Side-chain replacements in a minibinder against a transglutaminase-like protein

The starting design was a 63-residue minibinder that rested its N-terminal loop and its first and third helices against a transglutaminase-like domain-containing protein from the Bacteroidota/Chlorobiota group. Every structure and binding effect described here was computed, not measured.

Target sequence: MGLPDFAITSQESISQAFLAQKIFTFHQAIDIVRNLPYGRNSNKADLTSLFRDQRGTCSTKHAILKKLADEHHVHNLKLIMGMFRMNARNAPEVAGTLQASHLEYIPEAHCYLRYQDSRYDYTKKSSTPADFEGDLKEEIEIQPEQITDFKVEYHKKVIADWLAAHPAIKYSPEELWAIREKCIGDLAAQL

Starting binder: NNEPLEISTEEVEGFADMTEEEAREFIKRKIREQGRKDEPKILRAQLRVFRRYKKTKEEEKKN

Co-folded model of the target and the binder:
Amino acid sequence: MGLPDFAITSQESISQAFLAQKIFTFHQAIDIVRNLPYGRNSNKADLTSLFRDQRGTCSTKHAILKKLADEHHVHNLKLIMGMFRMNARNAPEVAGTLQASHLEYIPEAHCYLRYQDSRYDYTKKSSTPADFEGDLKEEIEIQPEQITDFKVEYHKKVIADWLAAHPAIKYSPEELWAIREKCIGDLAAQL
Amino acid sequence: NNEPLEISTEEVEGFADMTEEEAREFIKRKIREQGRKDEPKILRAQLRVFRRYKKTKEEEKKN
């Protein structure tokens, strides 16, 4: 059982942006979005920047799809922020940075969709929930507007609490955040 | 109400075989069946989507 499909009929801004790209159904929107390269957006507060940038992250890709569903009153599709242990097995791209930093994992925030008890991850064409489910520690439902300040503040608090619980790790929260930022660069690189 | 018009994906595929007049009557029927307000605005908006869909499908056949 997959996500519901529907014709894009809303006059609201995200729907109009998809229609302007000649995308007429939700499943078409998913296909286009998941095939965009992974990369940070110029303005996460403006989800249409995904079209201008021709790329997106788990945050912007899933937030724009959630907003499109909201514009059609599809209320049982949920945007989720999951906190998982990002490691060399579930994110091979970051293995070098983790090894250089002497870390087995970093607590990472990952955005995805939930519908009828199933998870859906459209970050990349190859992405699957199996990539992170086994390392998942927490899930919260968020709204598209929360992928900016709220997501960053929540993530930083999780890291601070994690460092306090692991005194053998000698990084400050700021140093760990810098390592985490390097990992995001690794994920955005196309090898 | 001002909720977006509910059109199924199968119904959108049917646009390829409609004239503009047929699409207008189809959209008007959907508006009435679903109790939407402001029929002239919704009709104009959905006819624009219909025309864009038809143009896209005609271009796919030529390419």

The binder's loop ran past target Ala7, Thr9, His72 and His73, and helix 1 began beside target Asp5, Phe6 and Thr25. Helix 3 lay across target Leu19 and Phe24. Each variant was made from the best design so far, called the parent, and all replacements were in the binder.

The first variant carried Leu5Arg, at a loop residue whose backbone hydrogen-bonded to target Thr9. What followed for predicted binding was severe impairment. No reliable pose emerged, and since arginine can make the same backbone bond, the contacts did not explain the loss.

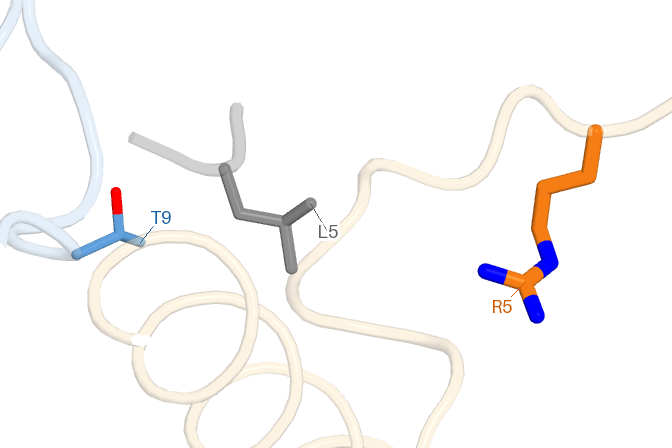
Leu5Arg overlaid on the parent's pose near target Thr9, with the old side chain gray, the new one orange and the target blue. The close-ups each come from a single predicted structure, whose polar contacts are dashed; the discussion ignores those that don't recur across predictions.

Leu5Asn came with Thr9His, Val49Asn and Arg52Leu. Binder Thr9 had touched target Asp5, Phe6 and Thr25, while Val49 and Arg52 in helix 3 had covered target Leu19 and Phe24. As far as modelled binding went, the set was highly detrimental. The binder could not be placed with confidence. A polar asparagine may have suited the hydrophobic patch poorly, but its effect was not isolated.

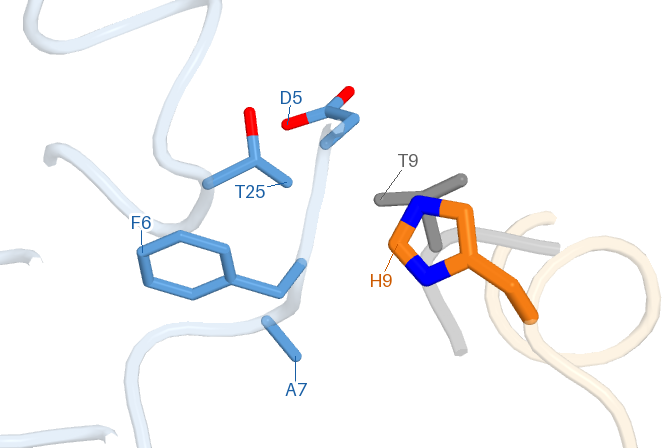
Thr9His overlaid on the parent's pose, with target Asp5, Phe6, Ala7 and Thr25.

Glu59Trp replaced a helix 3 glutamate that formed a salt bridge with target Lys22. The variant was predicted to lose much of its affinity. Its pose was uncertain, but trading a charge pair for a bulky, neutral ring was a plausible cause.

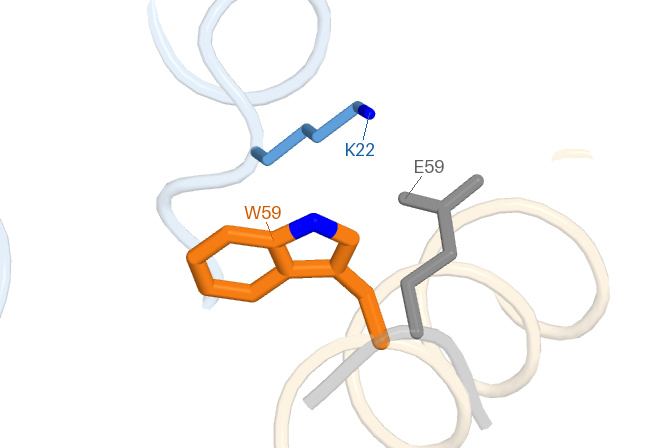
Glu59Trp beside target Lys22.

Pro4Gln, Ile7Thr, Thr9Phe and Ile42Tyr were made together. In the binder's loop, Pro4 had rested against target Ser10, His72 and His73, and Ile7 against target Ala7 and Thr9; Ile42 of helix 3 only grazed target Gln11. The computed result was a large impairment of binding. No dependable pose was found, perhaps partly because the loop lost both proline's rigidity and isoleucine's hydrophobic surface.

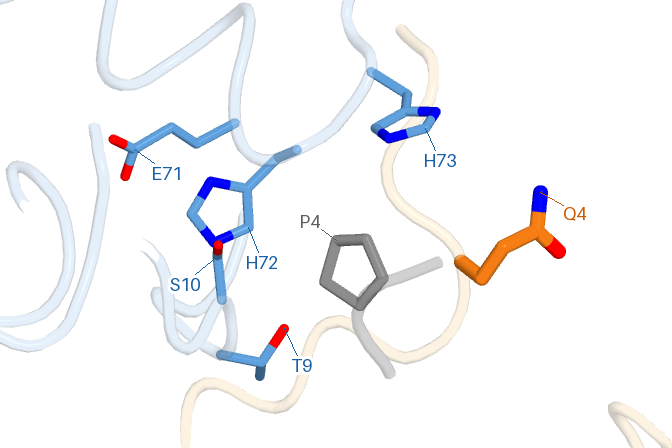
Pro4Gln overlaid on the parent's pose, near target Ser10, His72 and His73.

Ile7Trp altered only the loop isoleucine, which also paired its backbone with that of target Ala7. For predicted binding, this was strongly detrimental. The new contacts were unresolved, though the large indole may have hindered the close approach that backbone pairing requires.

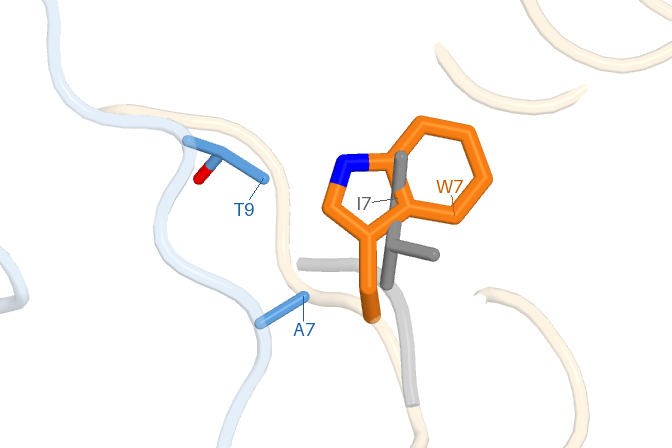
Ile7Trp overlaid on the parent's pose, with target Ala7 and Thr9.

Arg52Asn shortened a side chain that lay over target Leu19 and Phe24 and hydrogen-bonded to the backbone of that leucine. Affinity was expected to fall sharply. The model settled on no clear pose, and asparagine probably lacked the reach to serve in either role.

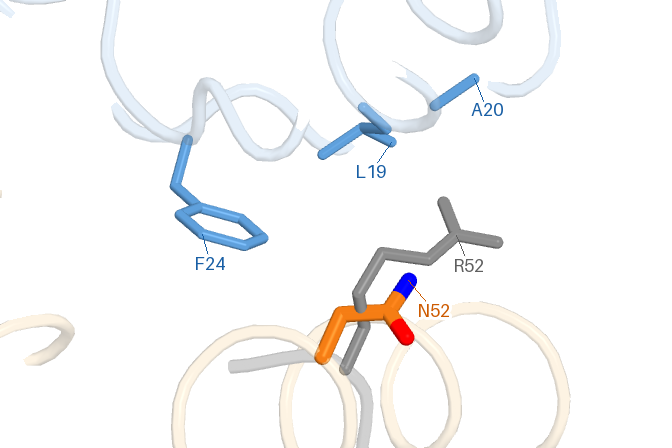
Arg52Asn with target Leu19, Ala20 and Phe24.

The binder was next changed by Thr9Arg, Val12Asn, Gln46His and Arg52Tyr. Among the old residues, Val12 in helix 1 had touched target Ala7, and Gln46 in helix 3 had hydrogen-bonded to the backbone of target Thr9. Severe impairment of predicted binding followed. With both helices altered and no trustworthy pose, no single replacement could be blamed.

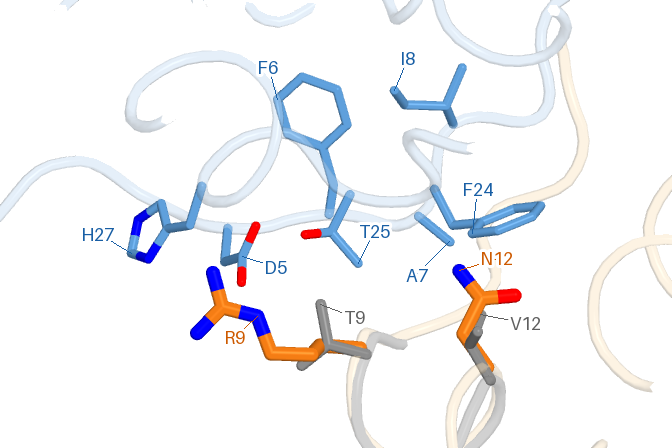
Thr9Arg and Val12Asn overlaid on the parent's pose, near target Asp5, Phe6, Ala7 and Thr25.

Ile7Ala trimmed the loop side chain that met target Ala7 and Thr9. In terms of modelled binding, it was very detrimental. The pose was again uncertain. Since both alanine and tryptophan fared badly, the position seemed to need a hydrophobic group of intermediate size.

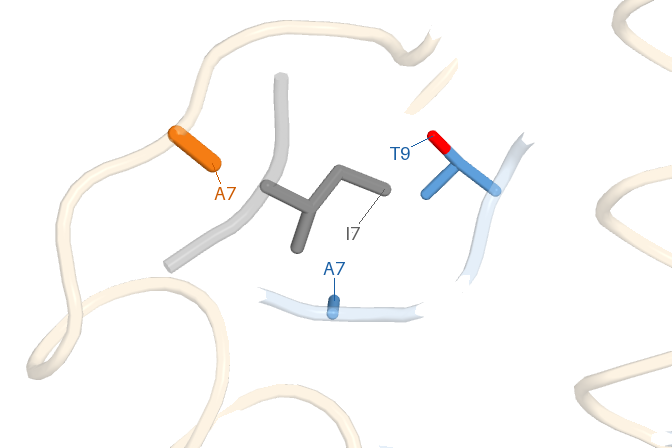
Ile7Ala overlaid on the parent's pose, beside target Ala7 and Thr9.

Thr9Tyr put an aromatic ring into helix 1, where threonine had sat against target Asp5, Phe6 and Thr25. The variant was predicted to bind far more weakly. It had no reliable placement, possibly because tyrosine was too large for the space.

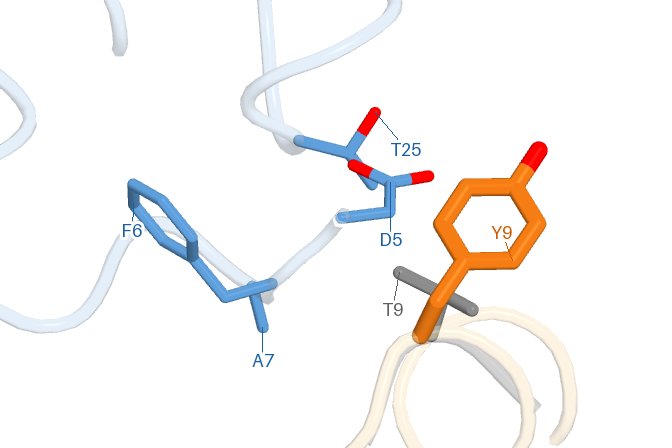
Thr9Tyr overlaid on the parent's pose, with target Asp5, Phe6, Ala7 and Thr25.

Pro4Ala, Arg52Asn, Tyr53Asn and Glu59Ile changed the loop proline and the part of helix 3 facing target Leu19, Lys22 and Phe24, the last of which binder Tyr53 had touched. The predicted consequence was greatly impaired binding. No contacts could be assigned, but Arg52Asn had been damaging alone and might have sufficed here.

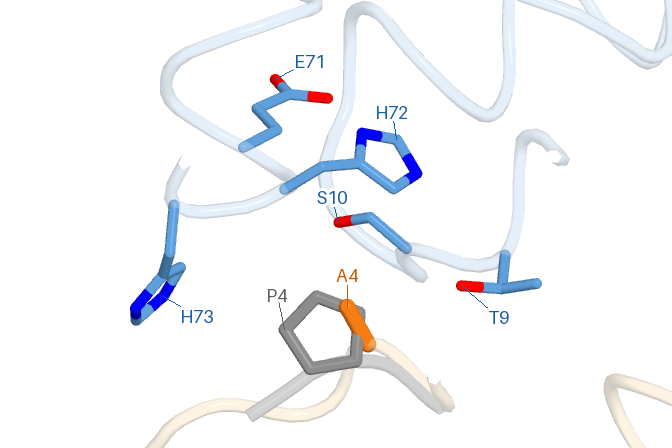
Pro4Ala overlaid on the parent's pose, near target Ser10, His72 and His73.

Another variant combined Glu3Leu, Pro4Thr, Tyr53Phe and Thr56Ile. Both loop residues had contacted target His73, and both helix residues target Phe24. Where computed binding was concerned, the combination was highly detrimental. It gave no convincing pose. Every variant lacking binder Pro4 had done poorly, although always with other replacements present.

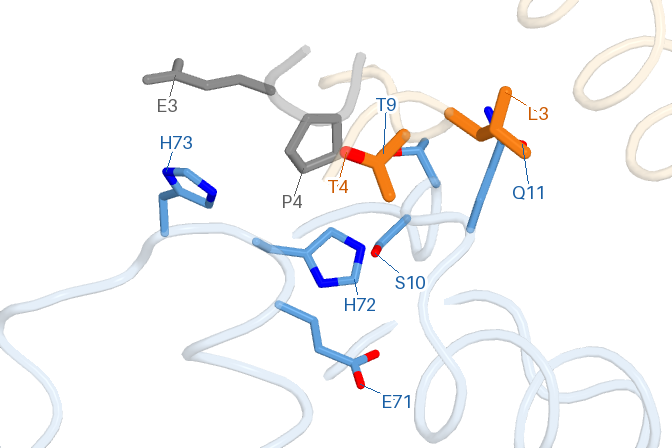
Pro4Thr and Glu3Leu overlaid on the parent's pose, near target Ser10, His72 and His73.

Ile7Arg, Lys41Arg, Val49Leu and Glu59His altered residues that met target Ala7, Gln11, Phe24 and Lys22, respectively, with binder Lys41 making only glancing contact. This variant was expected to lose a great deal of affinity. Its pose was unresolved; a charge at binder position 7 and the loss of the salt bridge were both possible causes. The starting design remained the parent.

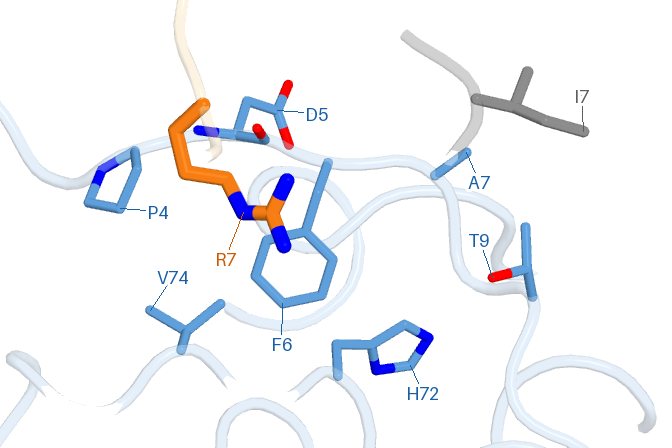
Ile7Arg overlaid on the parent's pose, near target Asp5, Phe6, Ala7 and Thr9.

Thr9Ser removed a methyl group from the helix 1 residue beside target Asp5, Phe6 and Thr25. What followed was a large enhancement of predicted binding, and this variant became the parent. The binder shifted, with Ser9 hydrogen-bonding to target Asp5 through its backbone and to target Asp5 and Thr25 through its hydroxyl, while touching target Gln28. Binder Asn2 took over from Glu3 against target His73, binder Pro4 left target Ser10 and gained Phe6 and Val74, and binder Leu5 lost its backbone bond. The new polar network probably anchored this pose, using a short hydroxyl side chain that the bulkier replacements could not mimic.

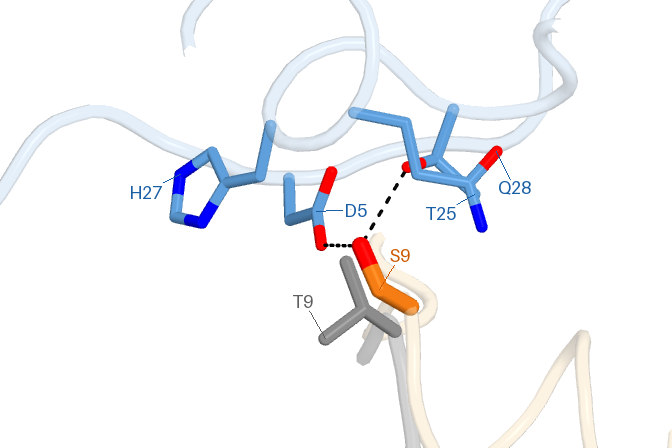
Thr9Ser with the old binder overlaid on the new pose, among target Asp5, Thr25, His27 and Gln28.

The new parent received Asn2Asp, Glu21Lys, Gln46Glu and Arg52Lys. Binder Asn2 had touched target His73, Glu21 in helix 2 had no stable contact, Gln46 now only brushed target Ala7 and Thr9, and binder Arg52 covered target Leu19 and Phe24. As far as predicted binding went, the set was neutral, and it was not kept. The new residues made the same contacts, though binder Val49 lost touch with target Ala7. Lysine's long aliphatic stem apparently stood in for arginine's.

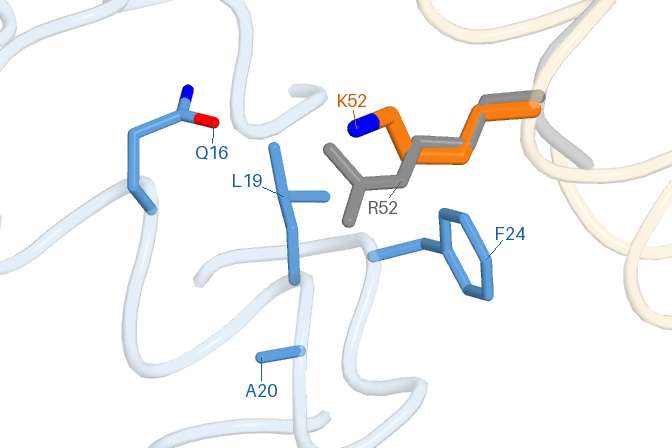
Arg52Lys with target Gln16, Leu19, Ala20 and Phe24.

Thr56Val exchanged a hydroxyl for a methyl where helix 3 met target Lys22 and Phe24. The variant was predicted to keep about the affinity of the parent, which stayed in place. Valine touched the same residues, suggesting that shape mattered more here than the hydroxyl.

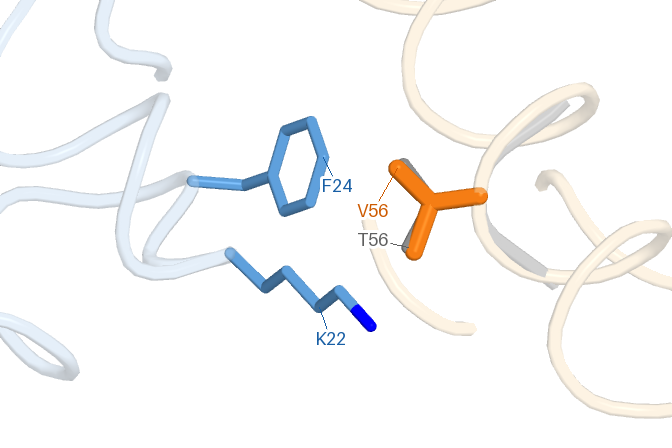
Thr56Val beside target Lys22 and Phe24.

Asn2Glu, Ser9Thr, Gln46His and Thr56Val were then combined, changing the serine bonded to target Asp5 and Thr25 along with residues near target His73, Thr9 and Phe24. Enhancement of modelled binding followed, and all four were carried forward. Binder Thr9 kept serine's hydrogen bonds and added packing against target Thr25, while binder His46 settled against target Thr9. Binder Glu2 and Val56 preserved the earlier contacts, and Val49 parted from target Ala7. The added packing may have helped, but only Thr56Val had been tested alone, without effect. Threonine's return showed that it too fitted the shifted pose, so serine's earlier gain could not simply be put down to relief of a clash.

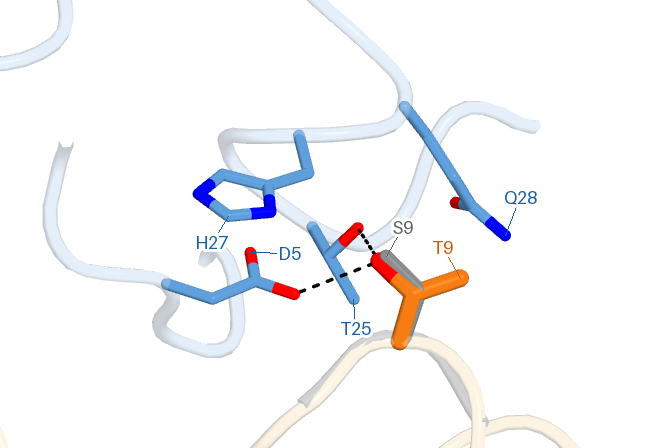
Ser9Thr among target Asp5, Thr25, His27 and Gln28.

Glu2Thr, Glu6Lys, Ile7Tyr and His46Phe were made in this parent. Its Ile7 paired with the backbone of target Asp5 and Phe6 and leaned on target Phe6 and Ala7. Its Glu2 and His46 met target His73 and Thr9, and its Glu6 skimmed target Asp5. For predicted binding, the changes were severely detrimental, and they were dropped. No firm pose remained. Earlier results made Ile7Tyr a reasonable suspect, though an unproven one.

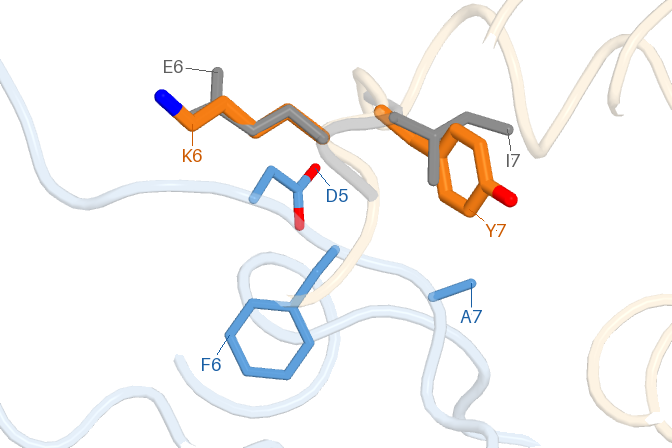
Ile7Tyr and Glu6Lys with target Asp5, Phe6 and Ala7.

Tyr53Phe removed the hydroxyl from a helix 3 ring lying against target Phe24. The variant was expected to retain roughly the parent's affinity and was not adopted. Phenylalanine made the same contact, so the ring probably did the work.

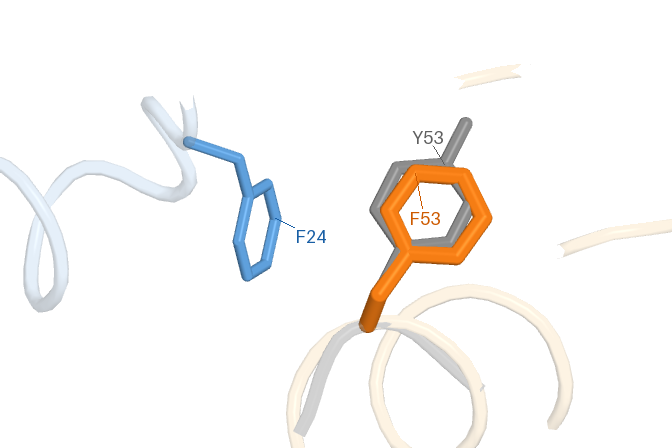
Tyr53Phe beside target Phe24.

The best design overall differed from the start by Asn2Glu, Gln46His and Thr56Val, position 9 having returned to threonine. It had a confidently modelled interface and was predicted to bind far better than the starting design.

Final binder: NEEPLEISTEEVEGFADMTEEEAREFIKRKIREQGRKDEPKILRAHLRVFRRYKKVKEEEKKN

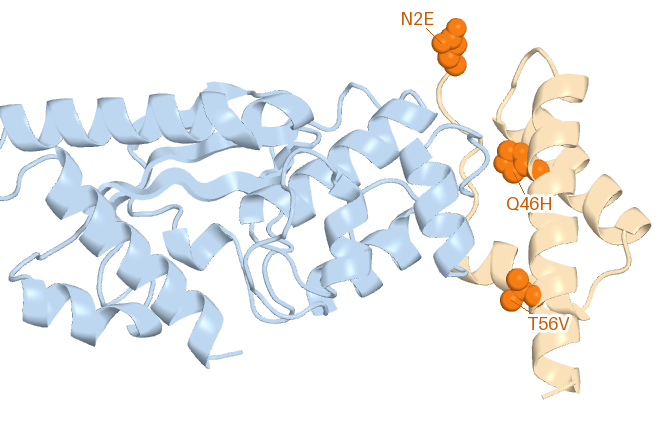
The final complex, with the target pale blue, the binder pale orange and the side chains that differ from the start as orange spheres.

Against this target, the predictions favored a small hydroxyl residue, serine or threonine, at binder position 9, hydrogen-bonded to target Asp5 and Thr25. They favored isoleucine at position 7, packed against target Phe6 and Ala7 with its backbone paired to the target's loop. Proline at position 4, against target Phe6, His72 and Val74, and histidine at position 46, against target Thr9, were supported only by combined replacements. Binder Ala45, Arg48 and Val49 also gathered around target Thr9, with the arginine bonding to its backbone.

Over target Leu19, Lys22 and Phe24, the predictions favored a long side chain such as arginine or lysine at binder position 52, an aromatic ring at 53, and threonine or valine at 56. The replacements to avoid, judged singly in the starting design, were a bulky ring at 9, a much larger or smaller residue at 7, a short polar one at 52, arginine at 5 and tryptophan at 59.